Any binder for this site has to satisfy two kinds of chemistry at once. The target is the RNA polymerase sigma factor CnrH, and the surface in question is mostly helical. Leucine, valine, methionine and phenylalanine side chains form greasy patches that reward close nonpolar packing. Around them lie arginines, which favor acidic or neutral polar partners, and a few acidic residues, which favor basic ones. A side chain that suits one patch may be wrong for its neighbor.

All structures and outcomes here are computed, not measured: each design was modelled in complex with the target, and its binding was inferred from how favorable that modelled interface appeared.

Target sequence: MLFPLFQYGFLHVSFDHQLKEALPHLWRYGFSLTRDRVQADDLVQDSVERALRKRKLWDQSQPLKPWVMKILLNVFRDRFRARNRLAEVPFEPEYSGSVEDRSVEDRSELNAVVARMQTLPETQLQALQLVAFGGLTYAECAEVLGVPTGTILSRVARARAKLNEDAAKAAPTLRSVT

Starting binder, a 73-residue helical minibinder: MSREERYKEKLRKLMEELEEEIEELAEYDEERARFLIKKHDFLIGLLFFMVYGDEDEERRKEAPWRDFGEFYR

Computed backbone of the complex, before any changes:
Amino acid sequence: MLFPLFQYGFLHVSFDHQLKEALPHLWRYGFSLTRDRVQADDLVQDSVERALRKRKLWDQSQPLKPWVMKILLNVFRDRFRARNRLAEVPFEPEYSGSVEDRSVEDRSELNAVVARMQTLPETQLQALQLVAFGGLTYAECAEVLGVPTGTILSRVARARAKLNEDAAKAAPTLRSVT
Amino acid sequence: MSREERYKEKLRKLMEELEEEIEELAEYDEERARFLIKKHDFLIGLLFFMVYGDEDEERRKEAPWRDFGEFYR
Repeated sequence: MLFPLFQYGFLHVSFDHQLKEALPHLWRYGFSLTRDRVQADDLVQDSVERALRKRKLWDQSQPLKPWVMKILLNVFRDRFRARNRLAEVPFEPEYSGSVEDRSVEDRSELNAVVARMQTLPETQLQALQLVAFGGLTYAECAEVLGVPTGTILSRVARARAKLNEDAAKAAPTLRSVT
Repeated sequence: MSREERYKEKLRKLMEELEEEIEELAEYDEERARFLIKKHDFLIGLLFFMVYGDEDEERRKEAPWRDFGEFYR
């Protein structure tokens, strides 16, 4: 029995360490859902507080991140289920104000991709958000959303194809010209 | 140059540009610098999702994320 490891392994150190590693993913995912910095910060804080209160319900043999991601998703759904908010959180204000000597085309392309994410079918967007921003494996995403893993595979593939297709049409990309 | 190589180069350039801007802002507007770091990290995630397909799931876990844990409070 590894007492020093178990004083931290599956209890405090393992939980706290995994939670710290999950925080960037929680924020990215929360921001993808809320499209607002203040709401994303608040959503993540509430989710972490709930995870701490419910830590004894976490199956310590499983990764923490999918479990906390489910908590965040449930908090989000509780807060926003009655509202169809498409509030735009601009990515461009901080970039457009001071850096015109950089590649405007690169920033416009990224902003266009973010906007196109919002045109995806909802089930494809949900899978994309958990995989791309939540950092979940396809199996973990399937568990969070309550669907078979094969369904996640197809949703992610369609989402990626759509975003990549539209990105190629949106901006001509320079090639080496000999 | 393949589509993946073009996006990787755009990702590298974006990271460098944002890092320079963030370093400048951190001296006098730490709150804005923290948000730019988080937004930069969000865009990196999106770019990696677009570049790496299903067979590259392990590589997506190895994305060149900056360790911004100190800014996610």

In the starting model, binder helix 2 lay at the center of the interface, with Phe42, Leu46 and Phe49 against nonpolar target residues. Binder helix 1 placed Lys10 near target Asp106 and Glu109. This starting binder was the first baseline.

## Design 1

The swaps were leucine 18 to phenylalanine, glutamate 20 to glutamine and glutamate 57 to aspartate. Together they were predicted to weaken binding greatly, and the baseline stayed. Binder Glu20 had formed a salt bridge with target Arg102, and Glu57 had packed on Thr137 and hydrogen-bonded to the backbone of Tyr138. Leu18 had no steady contact. The variant's placement was too uncertain to read new contacts. Loss of charge opposite Arg102 may have contributed.

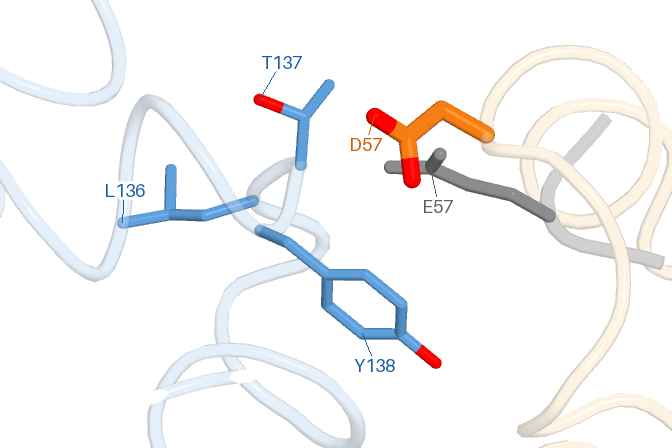
Glutamate 57 to aspartate, with the old side chain in gray, the new one in orange, and target Leu136, Thr137 and Tyr138 in blue. These views use one predicted model apiece and draw its polar contacts as dashes; the text follows the consensus of the predictions, so the two can differ.

## Design 2

This design combined phenylalanine 35 to tyrosine, lysine 39 to arginine and tyrosine 52 to phenylalanine, all in binder helix 2. It was expected to reduce affinity by a large margin, so the baseline was kept. Phe35 had packed on target Trp27, Phe31 and Arg37, Lys39 had paired with Glu94, and the backbone of Tyr52 had hydrogen-bonded to Arg160. No trustworthy placement emerged. These are modest changes, and the contacts do not explain so large a loss.

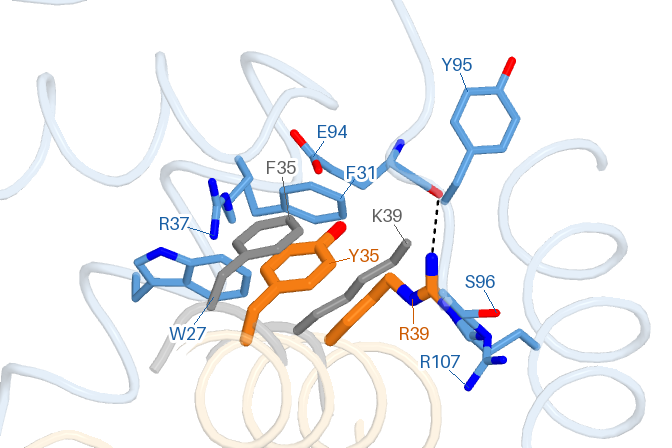
Lysine 39 to arginine and phenylalanine 35 to tyrosine, shown with target Trp27, Phe31, Arg37 and Glu94.

## Design 3

Glutamate 31 to aspartate was joined by phenylalanine 42 to tryptophan. The pair scored far below the baseline, which was retained. Binder Glu31 had formed a salt bridge with target Arg37, while Phe42 had packed among Arg28, Phe31, Ser32, Phe91 and Phe133. The model gave no dependable view of the replacements. The shorter aspartate may have held Arg37 less well, but the two swaps cannot be separated.

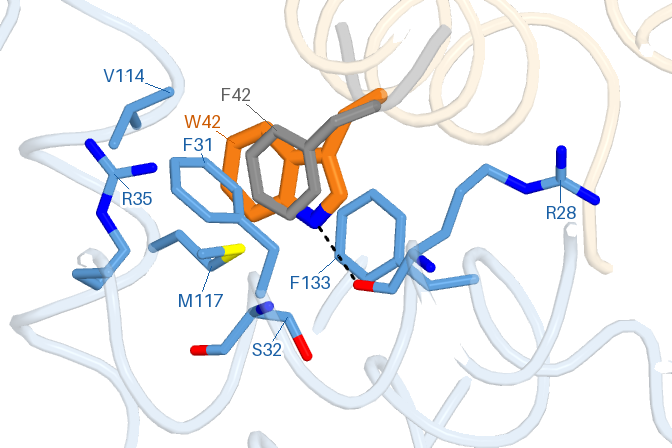
Phenylalanine 42 to tryptophan, shown with target Arg28, Phe31, Val114, Met117 and Phe133.

## Design 4

The swaps here were leucine 18 to glutamate, arginine 32 to glutamine and phenylalanine 35 to isoleucine. Predicted binding was sharply reduced, and the baseline did not change. Only Phe35 had steady target contacts, packing on Trp27, Phe31 and Arg37; Leu18 and Arg32 had none. With the new placement unreliable, the contacts do not show which swap caused the loss.

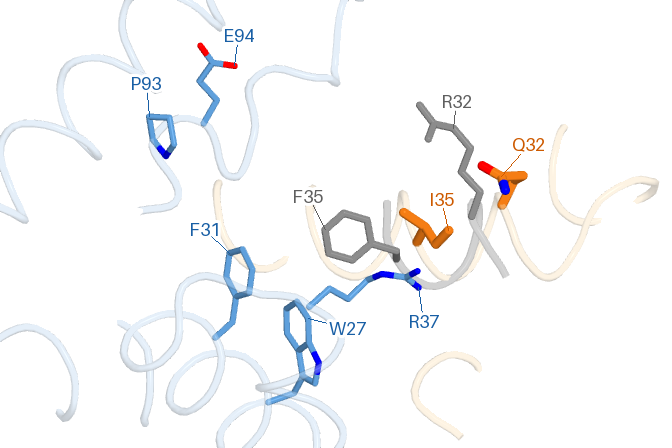
Phenylalanine 35 to isoleucine and arginine 32 to glutamine, shown with target Trp27, Phe31, Arg37 and Glu94.

## Design 5

Arginine 3 became glutamine and glutamate 31 became leucine. This design was predicted to weaken binding plainly, though less drastically than those before it, and the baseline held. Binder Arg3 had packed on target Asn164, and Glu31 had paired with Arg37. The new contacts could not be read with confidence. Leucine cannot offer a charge to Arg37, a likely part of the cost.

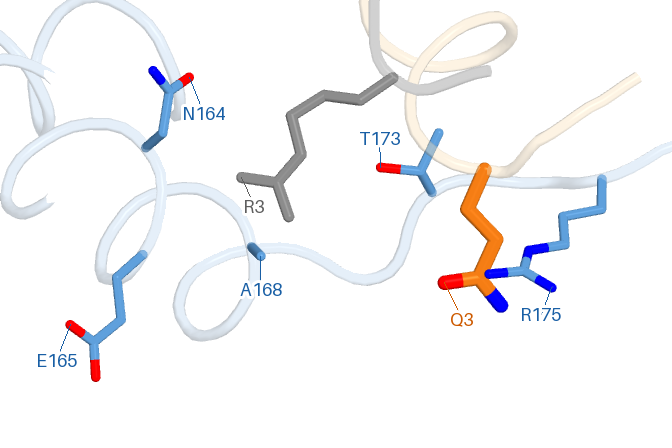
Arginine 3 to glutamine, laid onto the earlier design's pose, with target Asn164, Glu165 and Ala168.

## Design 6

Lysine 10 to glutamate and phenylalanine 42 to valine were tried together. The combination was predicted to diminish binding severely; the baseline remained in place. Binder Lys10 had formed salt bridges with target Asp106 and Glu109, and Phe42 had filled the nonpolar area around Phe31 and Phe133. No reliable placement was obtained. Glutamate 10 would probably repel the two target acids, although the smaller valine may also have mattered.

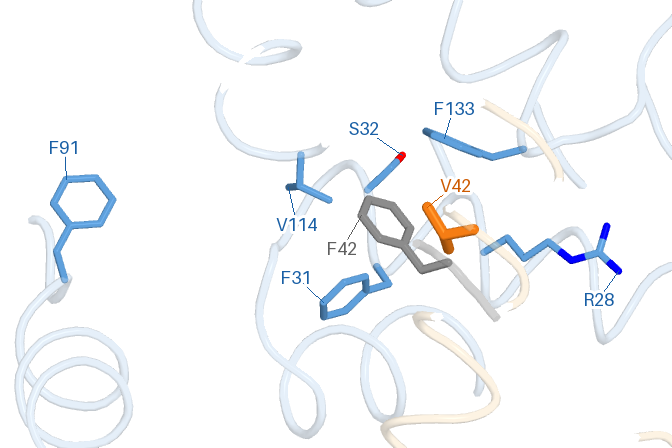
Phenylalanine 42 to valine, shown with target Arg28, Phe31, Phe91, Val114 and Phe133.

## Design 7

Three swaps were made: glutamate 20 to aspartate, phenylalanine 42 to methionine and phenylalanine 49 to leucine. Affinity was expected to fall heavily, and the baseline was unchanged. Glu20 had paired with target Arg102. Phe42 had packed near Phe31 and Phe133, and Phe49 on Leu128, Ala132, Val156, Ala159, Arg160 and Leu163. The modelled placement was not dependable. Leucine 49 is smaller than phenylalanine and may have filled that pocket poorly, but the swaps were not tested singly.

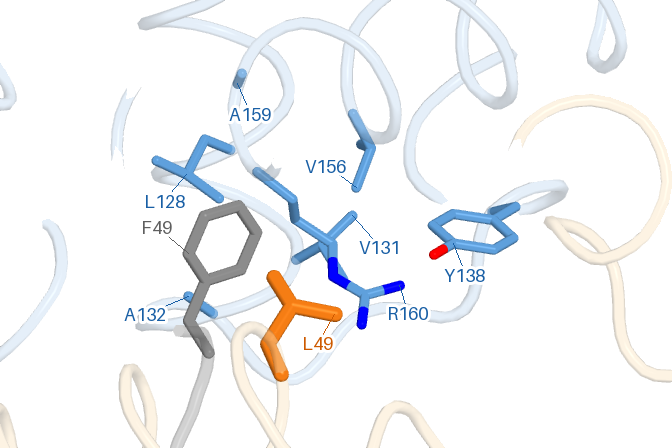
Phenylalanine 49 to leucine, shown with target Leu128, Ala132, Val156, Ala159 and Arg160.

## Design 8

Glutamate 31 to aspartate, aspartate 41 to serine and tyrosine 72 to arginine made up this design. It scored far below the baseline, which was kept. Binder Glu31 had paired with target Arg37 and Asp41 with Arg28, while Tyr72 had packed on Leu23, Pro24 and Trp27. Without a confident new placement, the contacts cannot divide the loss among the three.

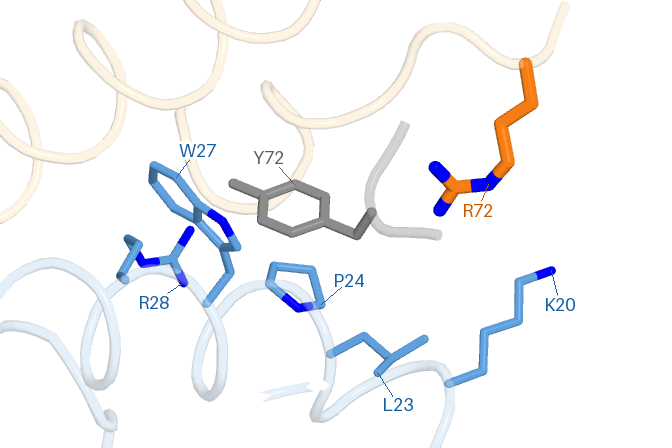
Tyrosine 72 to arginine, laid onto the earlier design's pose, with target Leu23, Pro24, Trp27 and Arg28.

## Design 9

Lysine 39 to serine was paired with tyrosine 52 to glutamate. Together they were predicted to weaken binding strongly, leaving the baseline as it was. Binder Lys39 had formed a salt bridge with target Glu94, and the backbone of Tyr52 had hydrogen-bonded to Arg160. The variant's pose was unresolved. Serine has no charge to offer Glu94, which may account for part of the loss.

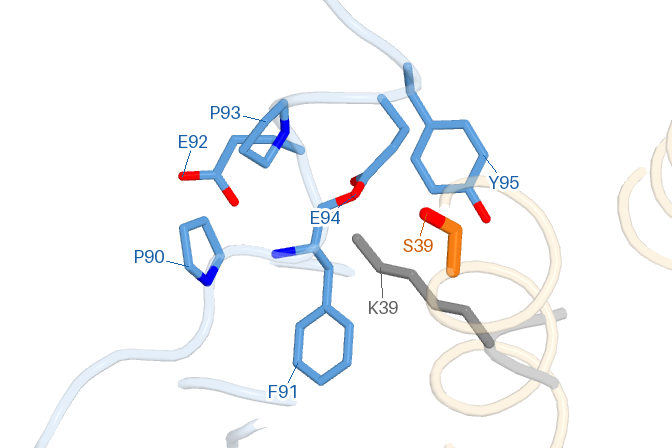
Lysine 39 to serine, laid onto the earlier design's pose, with target Phe91, Glu92 and Glu94.

## Design 10

Aspartate 54 to tryptophan and arginine 60 to leucine were introduced together. Predicted binding was greatly reduced, and the baseline stood. Both binder residues had hydrogen-bonded to and packed on target Tyr138. Asp54 had also paired with Arg160, whereas Arg60 had sat near that like-charged residue. The new side chains could not be placed reliably. Losing the acid opposite Arg160 is a plausible cause.

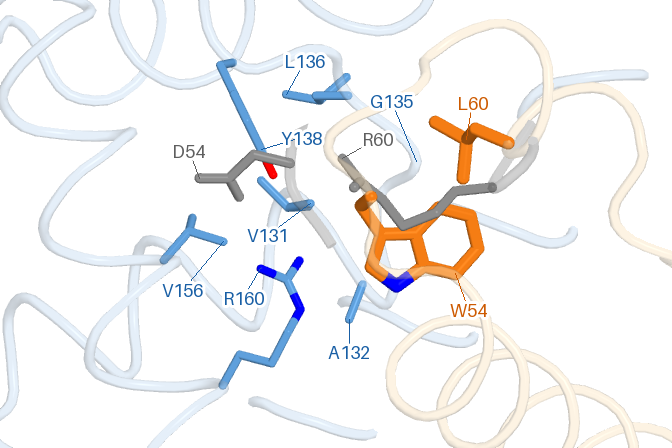
Aspartate 54 to tryptophan and arginine 60 to leucine, laid onto the earlier design's pose, with target Tyr138, Val156 and Arg160.

## Design 11

The swaps were glutamate 21 to asparagine, phenylalanine 42 to tryptophan and glycine 45 to serine. This design was predicted to strengthen binding, a plain gain, and it became the new baseline. Trp42 kept its packing on target Arg28, Phe31, Ser32 and Phe133, added Arg35, Val114 and Met117, and hydrogen-bonded to the backbone of Arg28. Ser45 now packed on Phe133, while residue 21 remained marginal. The larger aromatic surface of tryptophan probably helped, though the swaps were not isolated and tryptophan 42 had failed in Design 3.

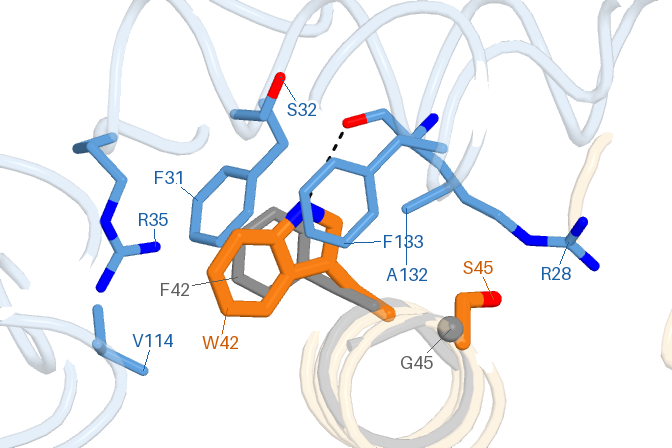
Phenylalanine 42 to tryptophan and glycine 45 to serine, shown with target Arg28, Phe31, Arg35, Val114 and Phe133.

## Design 12

Glutamate 30 to aspartate and aspartate 41 to serine were added to the new baseline. The pair was expected to enhance affinity by a large margin, and this design became the baseline in turn. Binder Ser41 exchanged the salt bridge with target Arg28 for a hydrogen bond. Residue 30 touched nothing steadily before or after. The pose shifted, bringing Tyr7 onto Asn164 and Leu14 onto Asp106, while Arg6 lost its salt bridge with Glu109. These contacts do not fully explain the size of the gain.

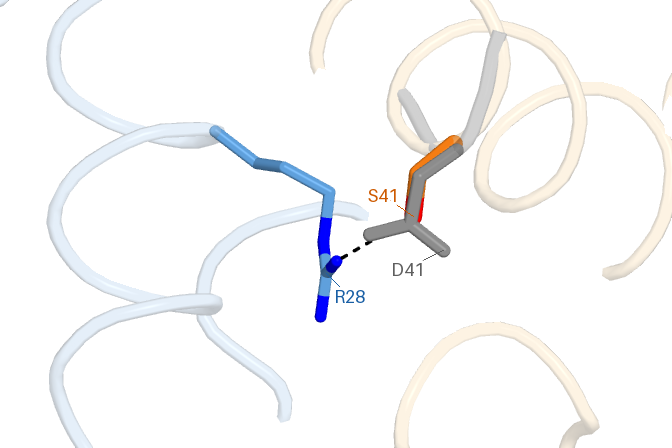
Aspartate 41 to serine, shown with target Arg28.

## Design 13

Methionine 50 to glutamine, glycine 53 to aspartate and glutamate 57 to serine were combined. The result scored far below the baseline, which was retained. Met50 had packed on target Val113 and Leu163, with its backbone hydrogen-bonded to Arg160 and Asn164. The backbone of Gly53 had bonded to Tyr138, and Glu57 had bonded to the backbone of Tyr138. No dependable pose was found. Polar glutamine may suit the nonpolar surroundings of residue 50 poorly.

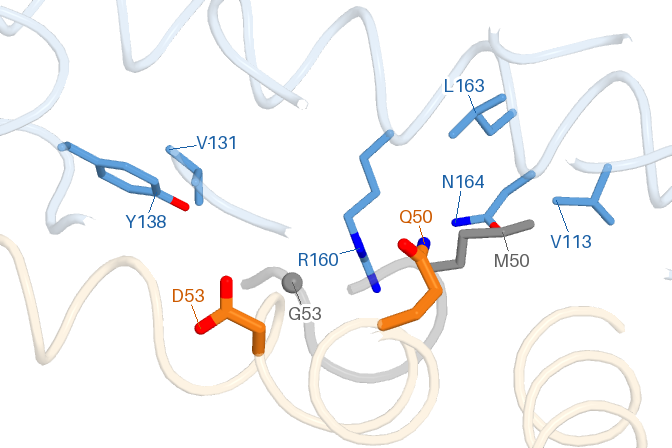
Methionine 50 to glutamine and glycine 53 to aspartate, laid onto the earlier design's pose, with target Val113, Tyr138, Arg160, Leu163 and Asn164.

## Design 14

Phenylalanine 35 to arginine, serine 41 to alanine and valine 51 to alanine were tried together. Predicted binding was essentially unchanged, so the baseline was not replaced. Arg35 lost the packing on target Trp27 and Phe31 and lay close to like-charged Arg37. Ala41 gave up the hydrogen bond to Arg28, while the backbone bond from residue 51 to Arg160 survived. The contacts alone would suggest a loss, and they do not explain its absence.

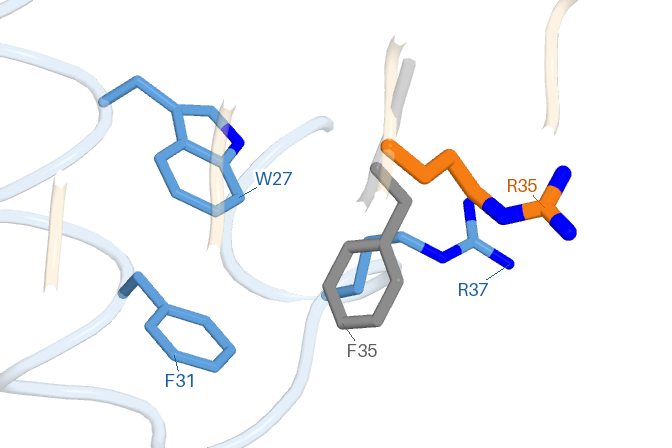
Phenylalanine 35 to arginine, shown with target Trp27, Phe31 and Arg37.

## Design 15

Asparagine 21 became glutamate and phenylalanine 71 became tyrosine. The design scored level with the baseline, which stayed. Glu21 formed a salt bridge with target Arg102, and Tyr71, like Phe71, had no steady contact. Tyr7 moved from Asn164 to Glu109. The new charge pair may have been offset by such shifts elsewhere.

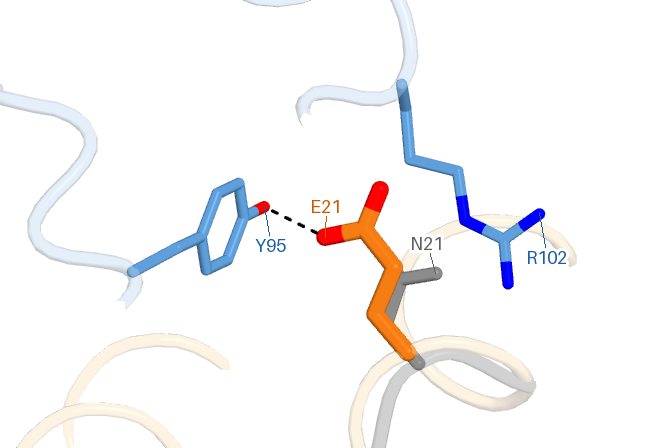
Asparagine 21 to glutamate, shown with target Tyr95 and Arg102.

## Design 16

The swaps were methionine 50 to leucine, glycine 69 to arginine and tyrosine 72 to arginine. No meaningful change in affinity was expected, and the baseline was kept. Leu50 preserved the backbone hydrogen bonds to target Arg160 and Asn164 and still packed on Leu163. Arg72 lost all of Tyr72's contacts with Leu23, Pro24, Trp27 and Arg28, and the pose shifted. Leucine is nonpolar like methionine, which may be why it was tolerated.

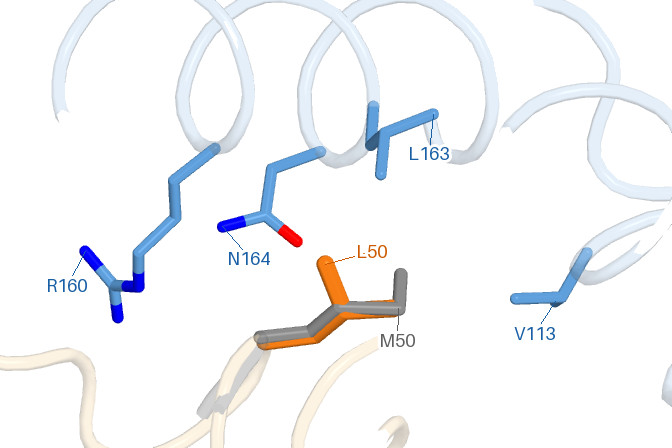
Methionine 50 to leucine, shown with target Val113, Arg160, Leu163 and Asn164.

## Final design

The best design overall was Design 12. It differs from the starting binder by asparagine 21, aspartate 30, serine 41, tryptophan 42 and serine 45, and its predicted binding is far stronger.

Final binder sequence: MSREERYKEKLRKLMEELEENIEELAEYDDERARFLIKKHSWLISLLFFMVYGDEDEERRKEAPWRDFGEFYR

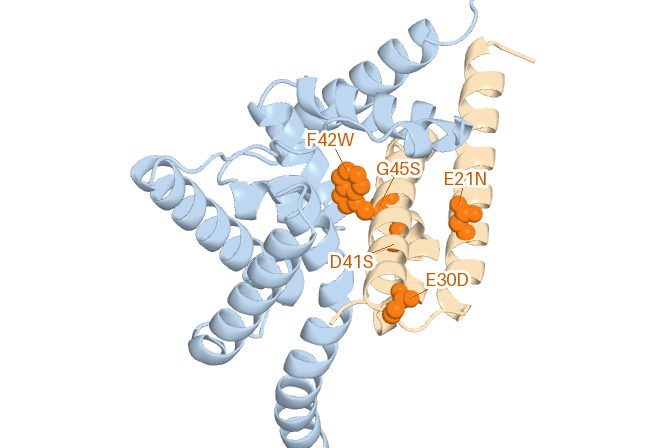
The whole final complex, with the target in pale blue, the binder in pale orange, and the side chains that differ from the start as orange spheres.

## What this target wants from a binder

The predictions favor a nonpolar core on binder helix 2. Position 42 appears to want a large aromatic: tryptophan, packed around target Phe31, Val114, Met117 and Phe133, was part of the first gain, while valine and methionine appeared only in losing combinations. Its failure in Design 3 shows that the rest of the sequence matters. Phe49 is best kept large, and position 50 nonpolar, since leucine was tolerated there and glutamine was not, each alongside other swaps. Leu46 and Leu47 also pack on the greasy surface but were never varied.

Around this core, charge should be matched to the target. Lysine at position 10 suits Asp106 and Glu109, and an acid there is best avoided. Asp54 suits Arg160, and Glu57 is worth keeping beside Tyr138. Facing Arg28, a small polar serine at position 41 accompanied the largest gain, so a full salt bridge does not seem necessary there; alanine was also tolerated in company.

The edges are less certain. Glu31 is the cautious choice opposite Arg37, as every design that changed it lost. Positions 35 and 72 make aromatic contacts in the final model, yet arginine at either was tolerated in one combination. Because most swaps were tested in groups, these remain computed preferences, not established rules.